The target is a LytR/AlgR family response regulator transcription factor from Runella, possibly a single domain of it.

Target sequence: MKVLPPPAWPLRADPSVPIHKIVYFEGASNYTILRFADGTKTVCSKTLKRFEECLPAEEFVRINKTYLIRRDYIQTHLSKSEILLQNGLRLKVARRRKV

Starting nanobody (VHH), numbered sequentially like the target: QVQLVESGGGLVQAGGSLRLSCVVSGSTLDNYLPGWYRQAPGKQRELVAAINAEDKPSYVDSVKGRFTISKDNAKKTVYLQMNSLKPEDTADYFCNLRDVRKLNSQVWGQGTQVTVSS

All structures and binding effects here come from computation, not experiment.

Q: What does L103M, in the nanobody's CDR3, do to the starting design?

A: It is predicted to stabilize the complex. With leucine, the model finds no reliable binding arrangement. With methionine, the side chain lies against the target's Arg70, Asp72 and Tyr73, and its flexible, unbranched shape may suit that surface. This design becomes the reference, the best so far, on which the next trial is built.

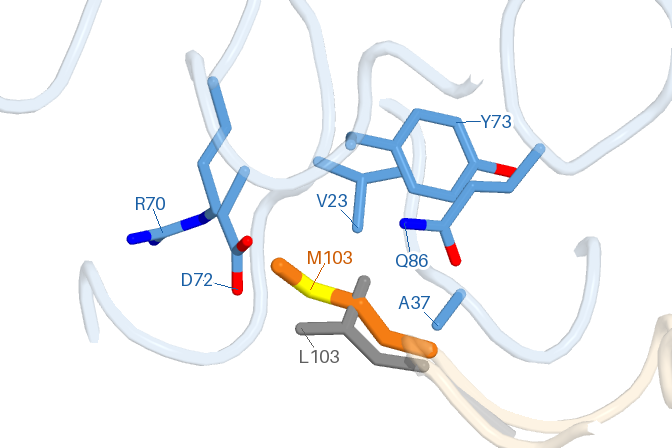
L103M near target Arg70, Asp72 and Tyr73, with the old side chain gray, the new one orange and target residues blue. In every panel, a dashed line is a polar contact in that particular model; the text counts only contacts that most of the models share.

Q: How does the neighboring substitution N104G fare?

A: It ranks far lower, and the reference stands. The nanobody's Asn104 hydrogen-bonds to target Gln86 through both side chain and backbone. With glycine, the model can no longer place the nanobody reliably. Losing the amide and loosening the loop could both contribute.

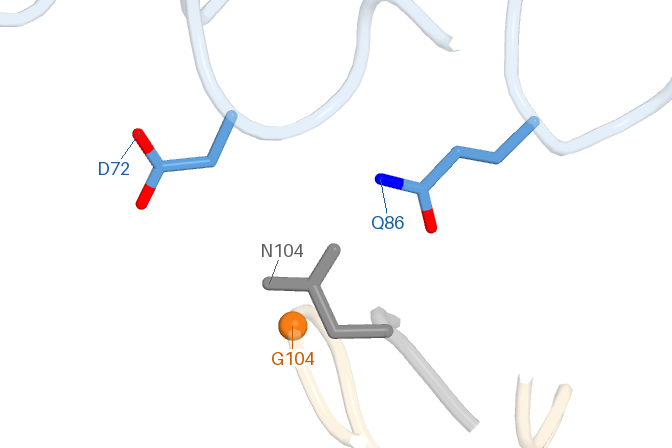
N104G with target Asp72 and Gln86.

Q: What follows from L33H in CDR1?

A: The design is more likely to bind, by the model, and becomes the reference. Both leucine and histidine rest against target Asn87, though a polar ring may be the better neighbor for that amide. Elsewhere, the nanobody's Ser58 gains contact with target Leu84, and its Asp61 forms a main-chain hydrogen bond with target Leu78.

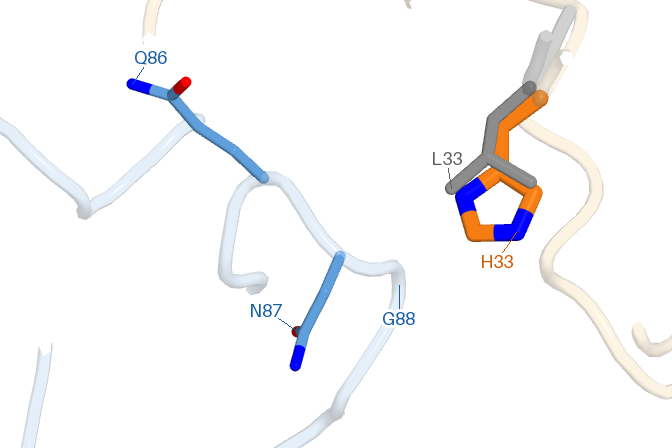
L33H with target Gln86, Asn87 and Gly88.

Q: What is the effect of N104R in CDR3?

A: It is predicted to be highly damaging and is dropped. In the current reference, Asn104 hydrogen-bonds to both Asp72 and Gln86 of the target. Arginine makes a salt bridge with Asp72 but gives up the bonds to Gln86. The nanobody's Arg98 also loses contact with target Gln75, while its Leu47 and Arg101 gain contacts with target Gln75 and Asp38, respectively. These gains apparently cannot replace the small amide's hydrogen bonds.

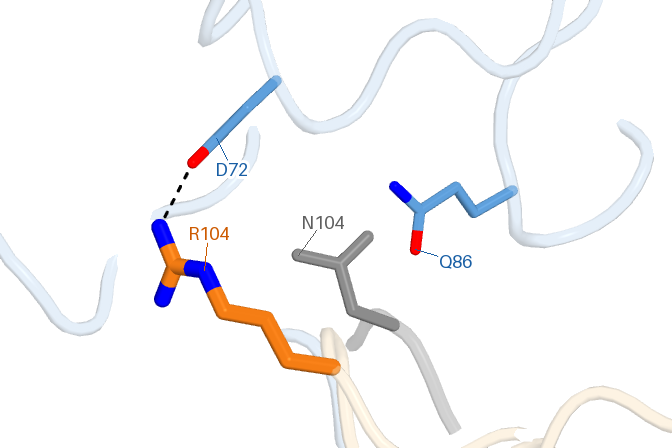
N104R with target Asp72 and Gln86.

Q: Where does D55G, in CDR2, leave the design?

A: It ranks higher and becomes the reference. Neither aspartate nor glycine touches the target consistently, so the contacts do not explain the result. Glycine may let the loop turn more comfortably.

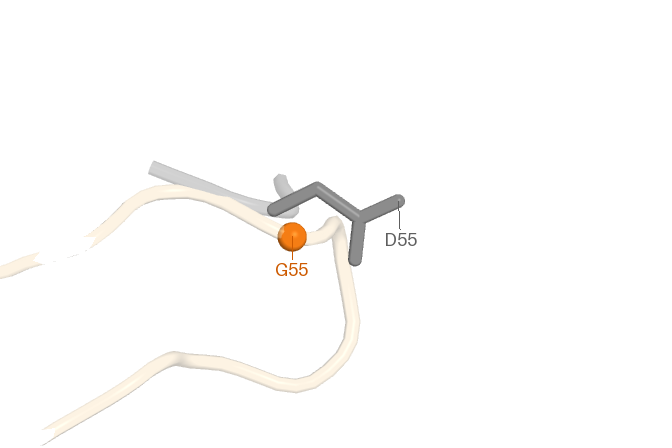
D55G, with no target residue close enough to draw.

Q: How does the model judge A50F in CDR2?

A: It is expected to reduce affinity and is not kept. Alanine only grazes target Leu84, whereas phenylalanine reaches Gln75, Leu84 and Gly88. However, the nanobody's Ser58 loses its own contact with Leu84, suggesting that the ring crowds a surface that already fits.

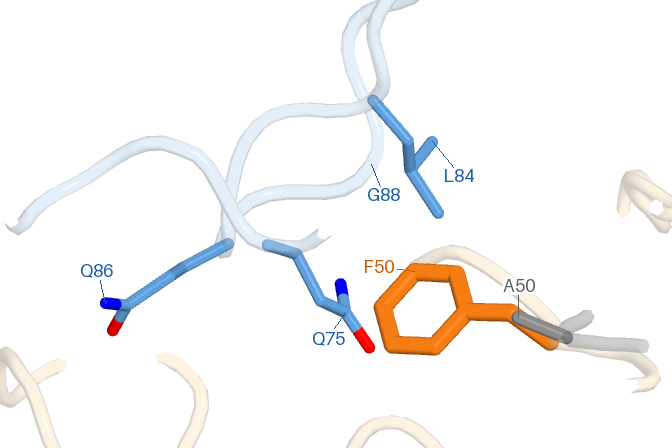
A50F with target Gln75, Leu84 and Gly88.

Q: What happens with M103I in CDR3?

A: The substitution is predicted to destabilize the complex, so methionine stays. Isoleucine still meets target Tyr73 but trades Arg70 and Asp72 for Val23 and Ala37. Both branched residues seen here, leucine and isoleucine, trail methionine, which suggests that shape and reach matter beyond hydrophobicity.

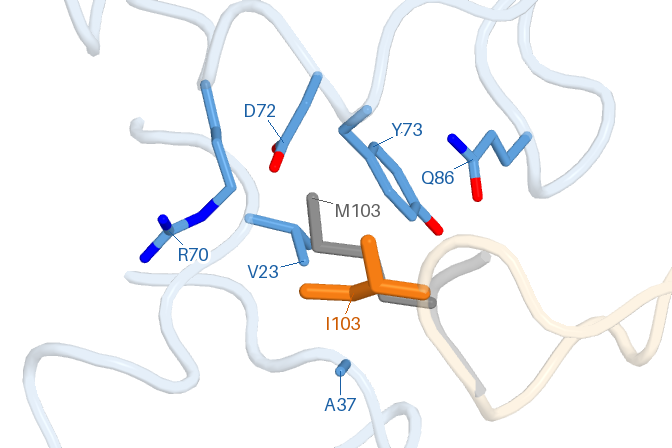
M103I with target Val23, Ala37, Arg70, Asp72 and Tyr73.

Q: What comes of combining N52T in CDR2 with R101K in CDR3?

A: The pair is predicted to be advantageous, and both enter the reference. Thr52 settles against target Gly88, which asparagine only brushed. Arg101 had little contact with target Ala37 and Asp38, while Lys101 lies against Asp38 and forms a main-chain hydrogen bond with it. The nanobody's Ser58 also gains a hydrogen bond to target Arg90. Because the substitutions arrive together, neither can be credited alone.

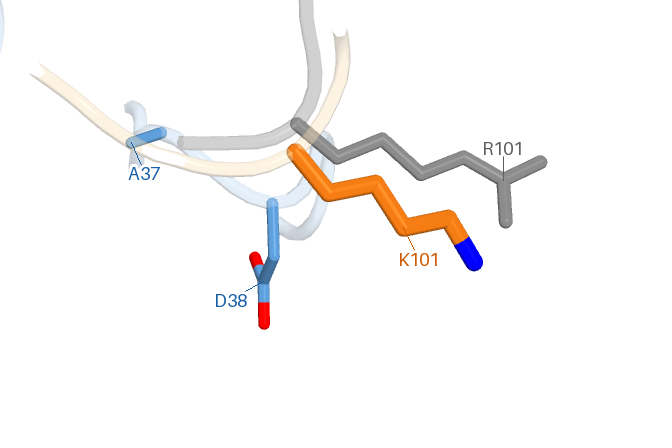
R101K with target Ala37 and Asp38.

Q: How does H33Y, in CDR1, compare with the reference?

A: It is much less likely to bind, by the model, so histidine remains. Tyrosine still touches target Asn87, but the contact between the nanobody's Ser58 and target Leu84 disappears. That contact was also missing with Leu33, so histidine's size and polarity may help seat the neighboring CDR2.

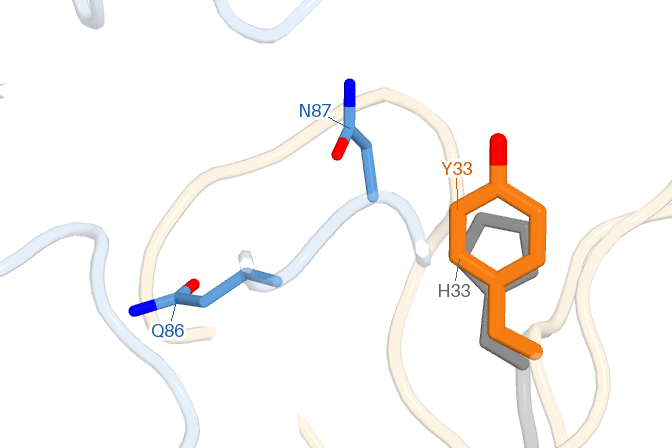
H33Y with target Gln86 and Asn87.

Q: What does R98F do in CDR3?

A: It is expected to reduce affinity sharply and is discarded. Arginine lies along target Gln75 and Gln86 and hydrogen-bonds to the latter. Phenylalanine touches both but cannot supply that bond, and the nanobody's Asp61 loses contact with target Ser79. Covering these glutamines with a nonpolar ring seems a poor substitute for a polar partner.

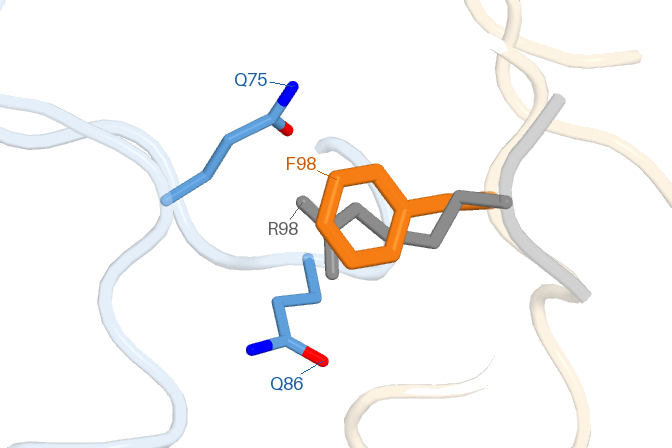
R98F with target Gln75 and Gln86.

Q: What is the outcome of Y59L in CDR2?

A: It is predicted to be tolerated, with no clear gain, and the reference is unchanged. Tyrosine and leucine each only skim target Leu78, so this side chain probably contributes little to the interface.

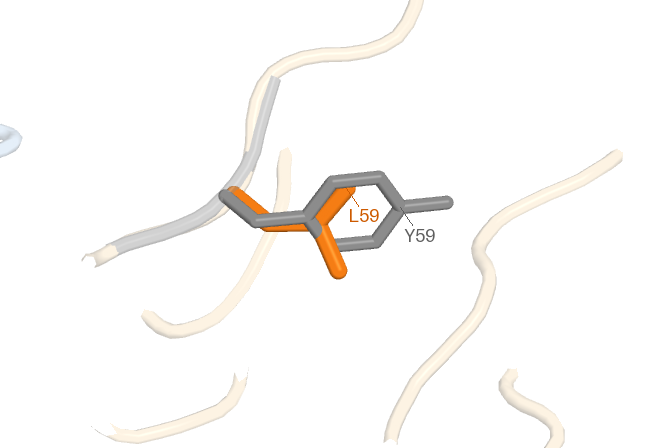
Y59L, with no target residue close enough to draw.

Q: How does P57D, also in CDR2, fare?

A: It ranks about level with the reference, which keeps proline. Both residues hydrogen-bond to target Arg90 through their backbone, and the added negative charge forms no salt bridge.

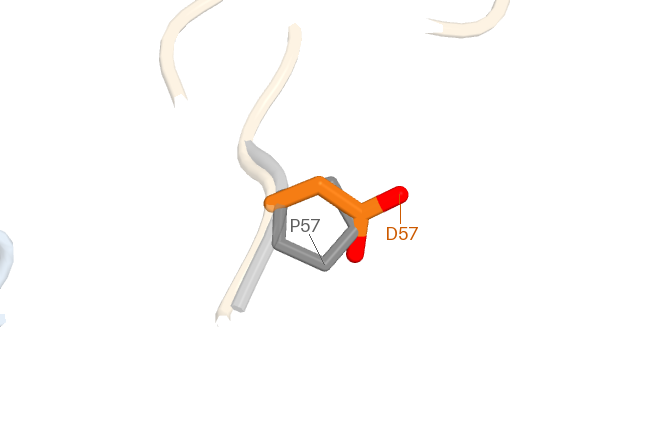
P57D, with no target residue close enough to draw.

Q: And P57Q at the same position?

A: The design is about as likely to bind, by the model, and proline again stays. Glutamine preserves the backbone bond to target Arg90. With three different side chains performing alike, the main chain appears to do the work.

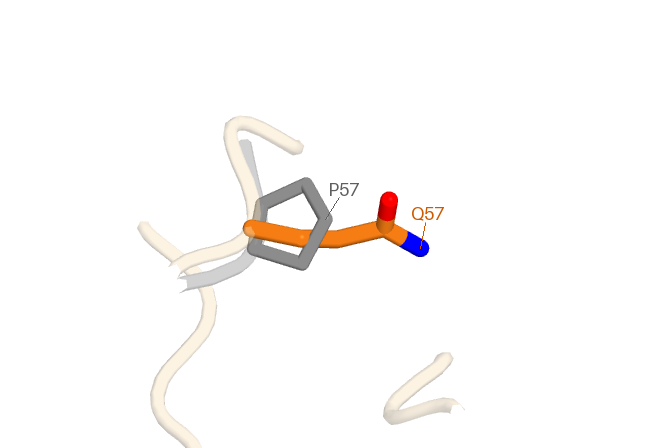
P57Q, with no target residue close enough to draw.

Q: What does K101N change in CDR3?

A: Affinity is expected to stay about the same, and lysine is retained. Asparagine remains against target Asp38, although the main-chain hydrogen bond is lost. Neither that bond nor the positive charge seems essential.

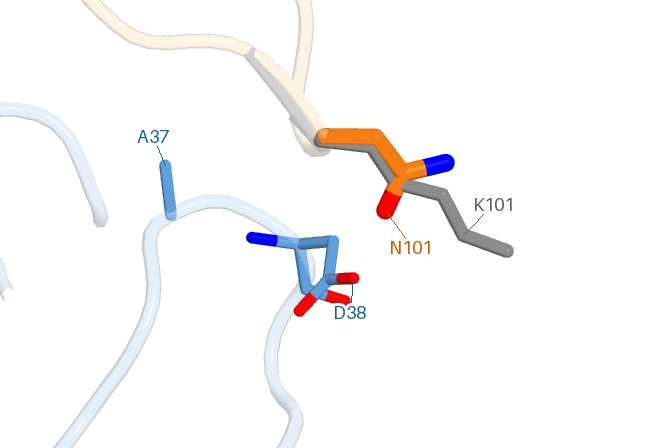
K101N with target Ala37 and Asp38.

Q: What results from S58R in CDR2?

A: It is predicted to destabilize the complex severely, so serine stays. Serine nestles against target Leu78 and Leu84 and hydrogen-bonds to Arg90. Arginine keeps the Leu84 contact and bonds to the backbone of target Gly88, but it leaves Leu78 and presses its positive charge close to Arg90. The nanobody shifts, and its Pro57 loses the backbone bond to Arg90. Bulk and charge repulsion are both plausible causes.

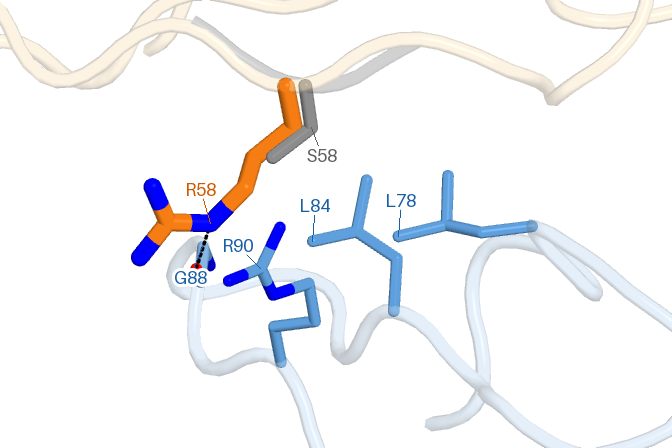
S58R with target Leu78, Leu84, Gly88 and Arg90.

Q: How does R98S, in CDR3, turn out?

A: It ranks lower and is set aside. Serine hardly reaches target Gln86, losing arginine's hydrogen bond there and its contact with Gln75. Together with the phenylalanine trial, this suggests that the position needs both length and a hydrogen-bonding tip.

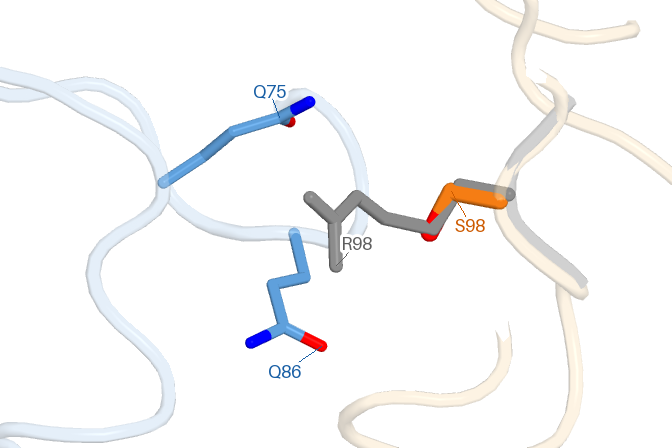
R98S with target Gln75 and Gln86.

Q: What is the effect of N104V in CDR3?

A: It is predicted to be damaging, and the reference stands. Asparagine's hydrogen bonds to target Asp72 and Gln86 vanish, and valine makes no lasting contact in their place. The nanobody's Arg98 also loses touch with target Gln75. Glycine, arginine and valine all forfeit the bonds to Gln86, which points to those bonds as an anchor.

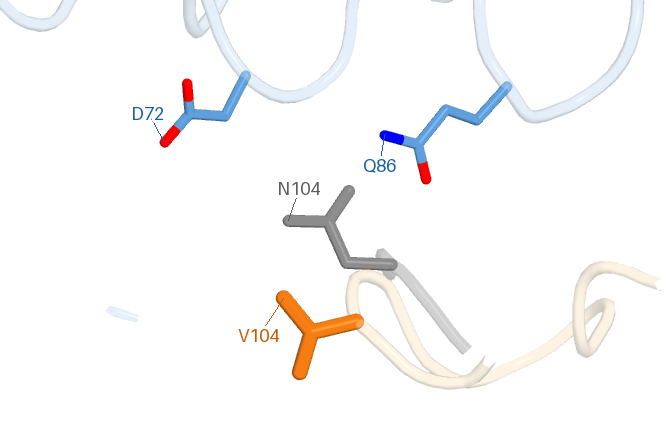
N104V with target Asp72 and Gln86.

The best design overall carries L33H, N52T, D55G, R101K and L103M. It ranks far higher than the start, and its interface is predicted with confidence.

Final sequence: QVQLVESGGGLVQAGGSLRLSCVVSGSTLDNYHPGWYRQAPGKQRELVAAITAEGKPSYVDSVKGRFTISKDNAKKTVYLQMNSLKPEDTADYFCNLRDVKKMNSQVWGQGTQVTVSS

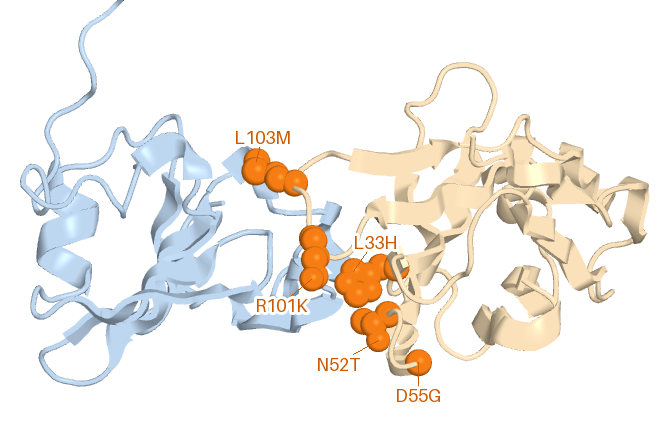
The final complex, with the target pale blue, the nanobody pale orange and side chains that differ from the start as orange spheres.

For this target, the predictions favor a binder that meets Gln86 with polar side chains: a compact amide at nanobody position 104, which also bonds to Asp72, and a long hydrogen-bond donor such as Arg98, which also covers Gln75. They favor a flexible methionine at 103 across target Arg70, Asp72 and Tyr73, histidine at 33 beside target Asn87, and a small polar residue at 58 among target Leu78, Leu84 and Arg90. Glycine is preferred to aspartate at 55, away from the interface.

In the model, the nanobody's framework also contributes, through Tyr37 and Leu47 at target Gln75 and through Val60 and Asp61 at target Leu78, though no trial varies these residues. Nanobody positions 57, 59 and 101 accept the alternatives tried in the final background. The predictions argue against large aromatic rings at 33, 50 and 98, branched side chains at 103, a bulky positive residue at 58, and substitutions that sacrifice hydrogen bonds to target Gln86.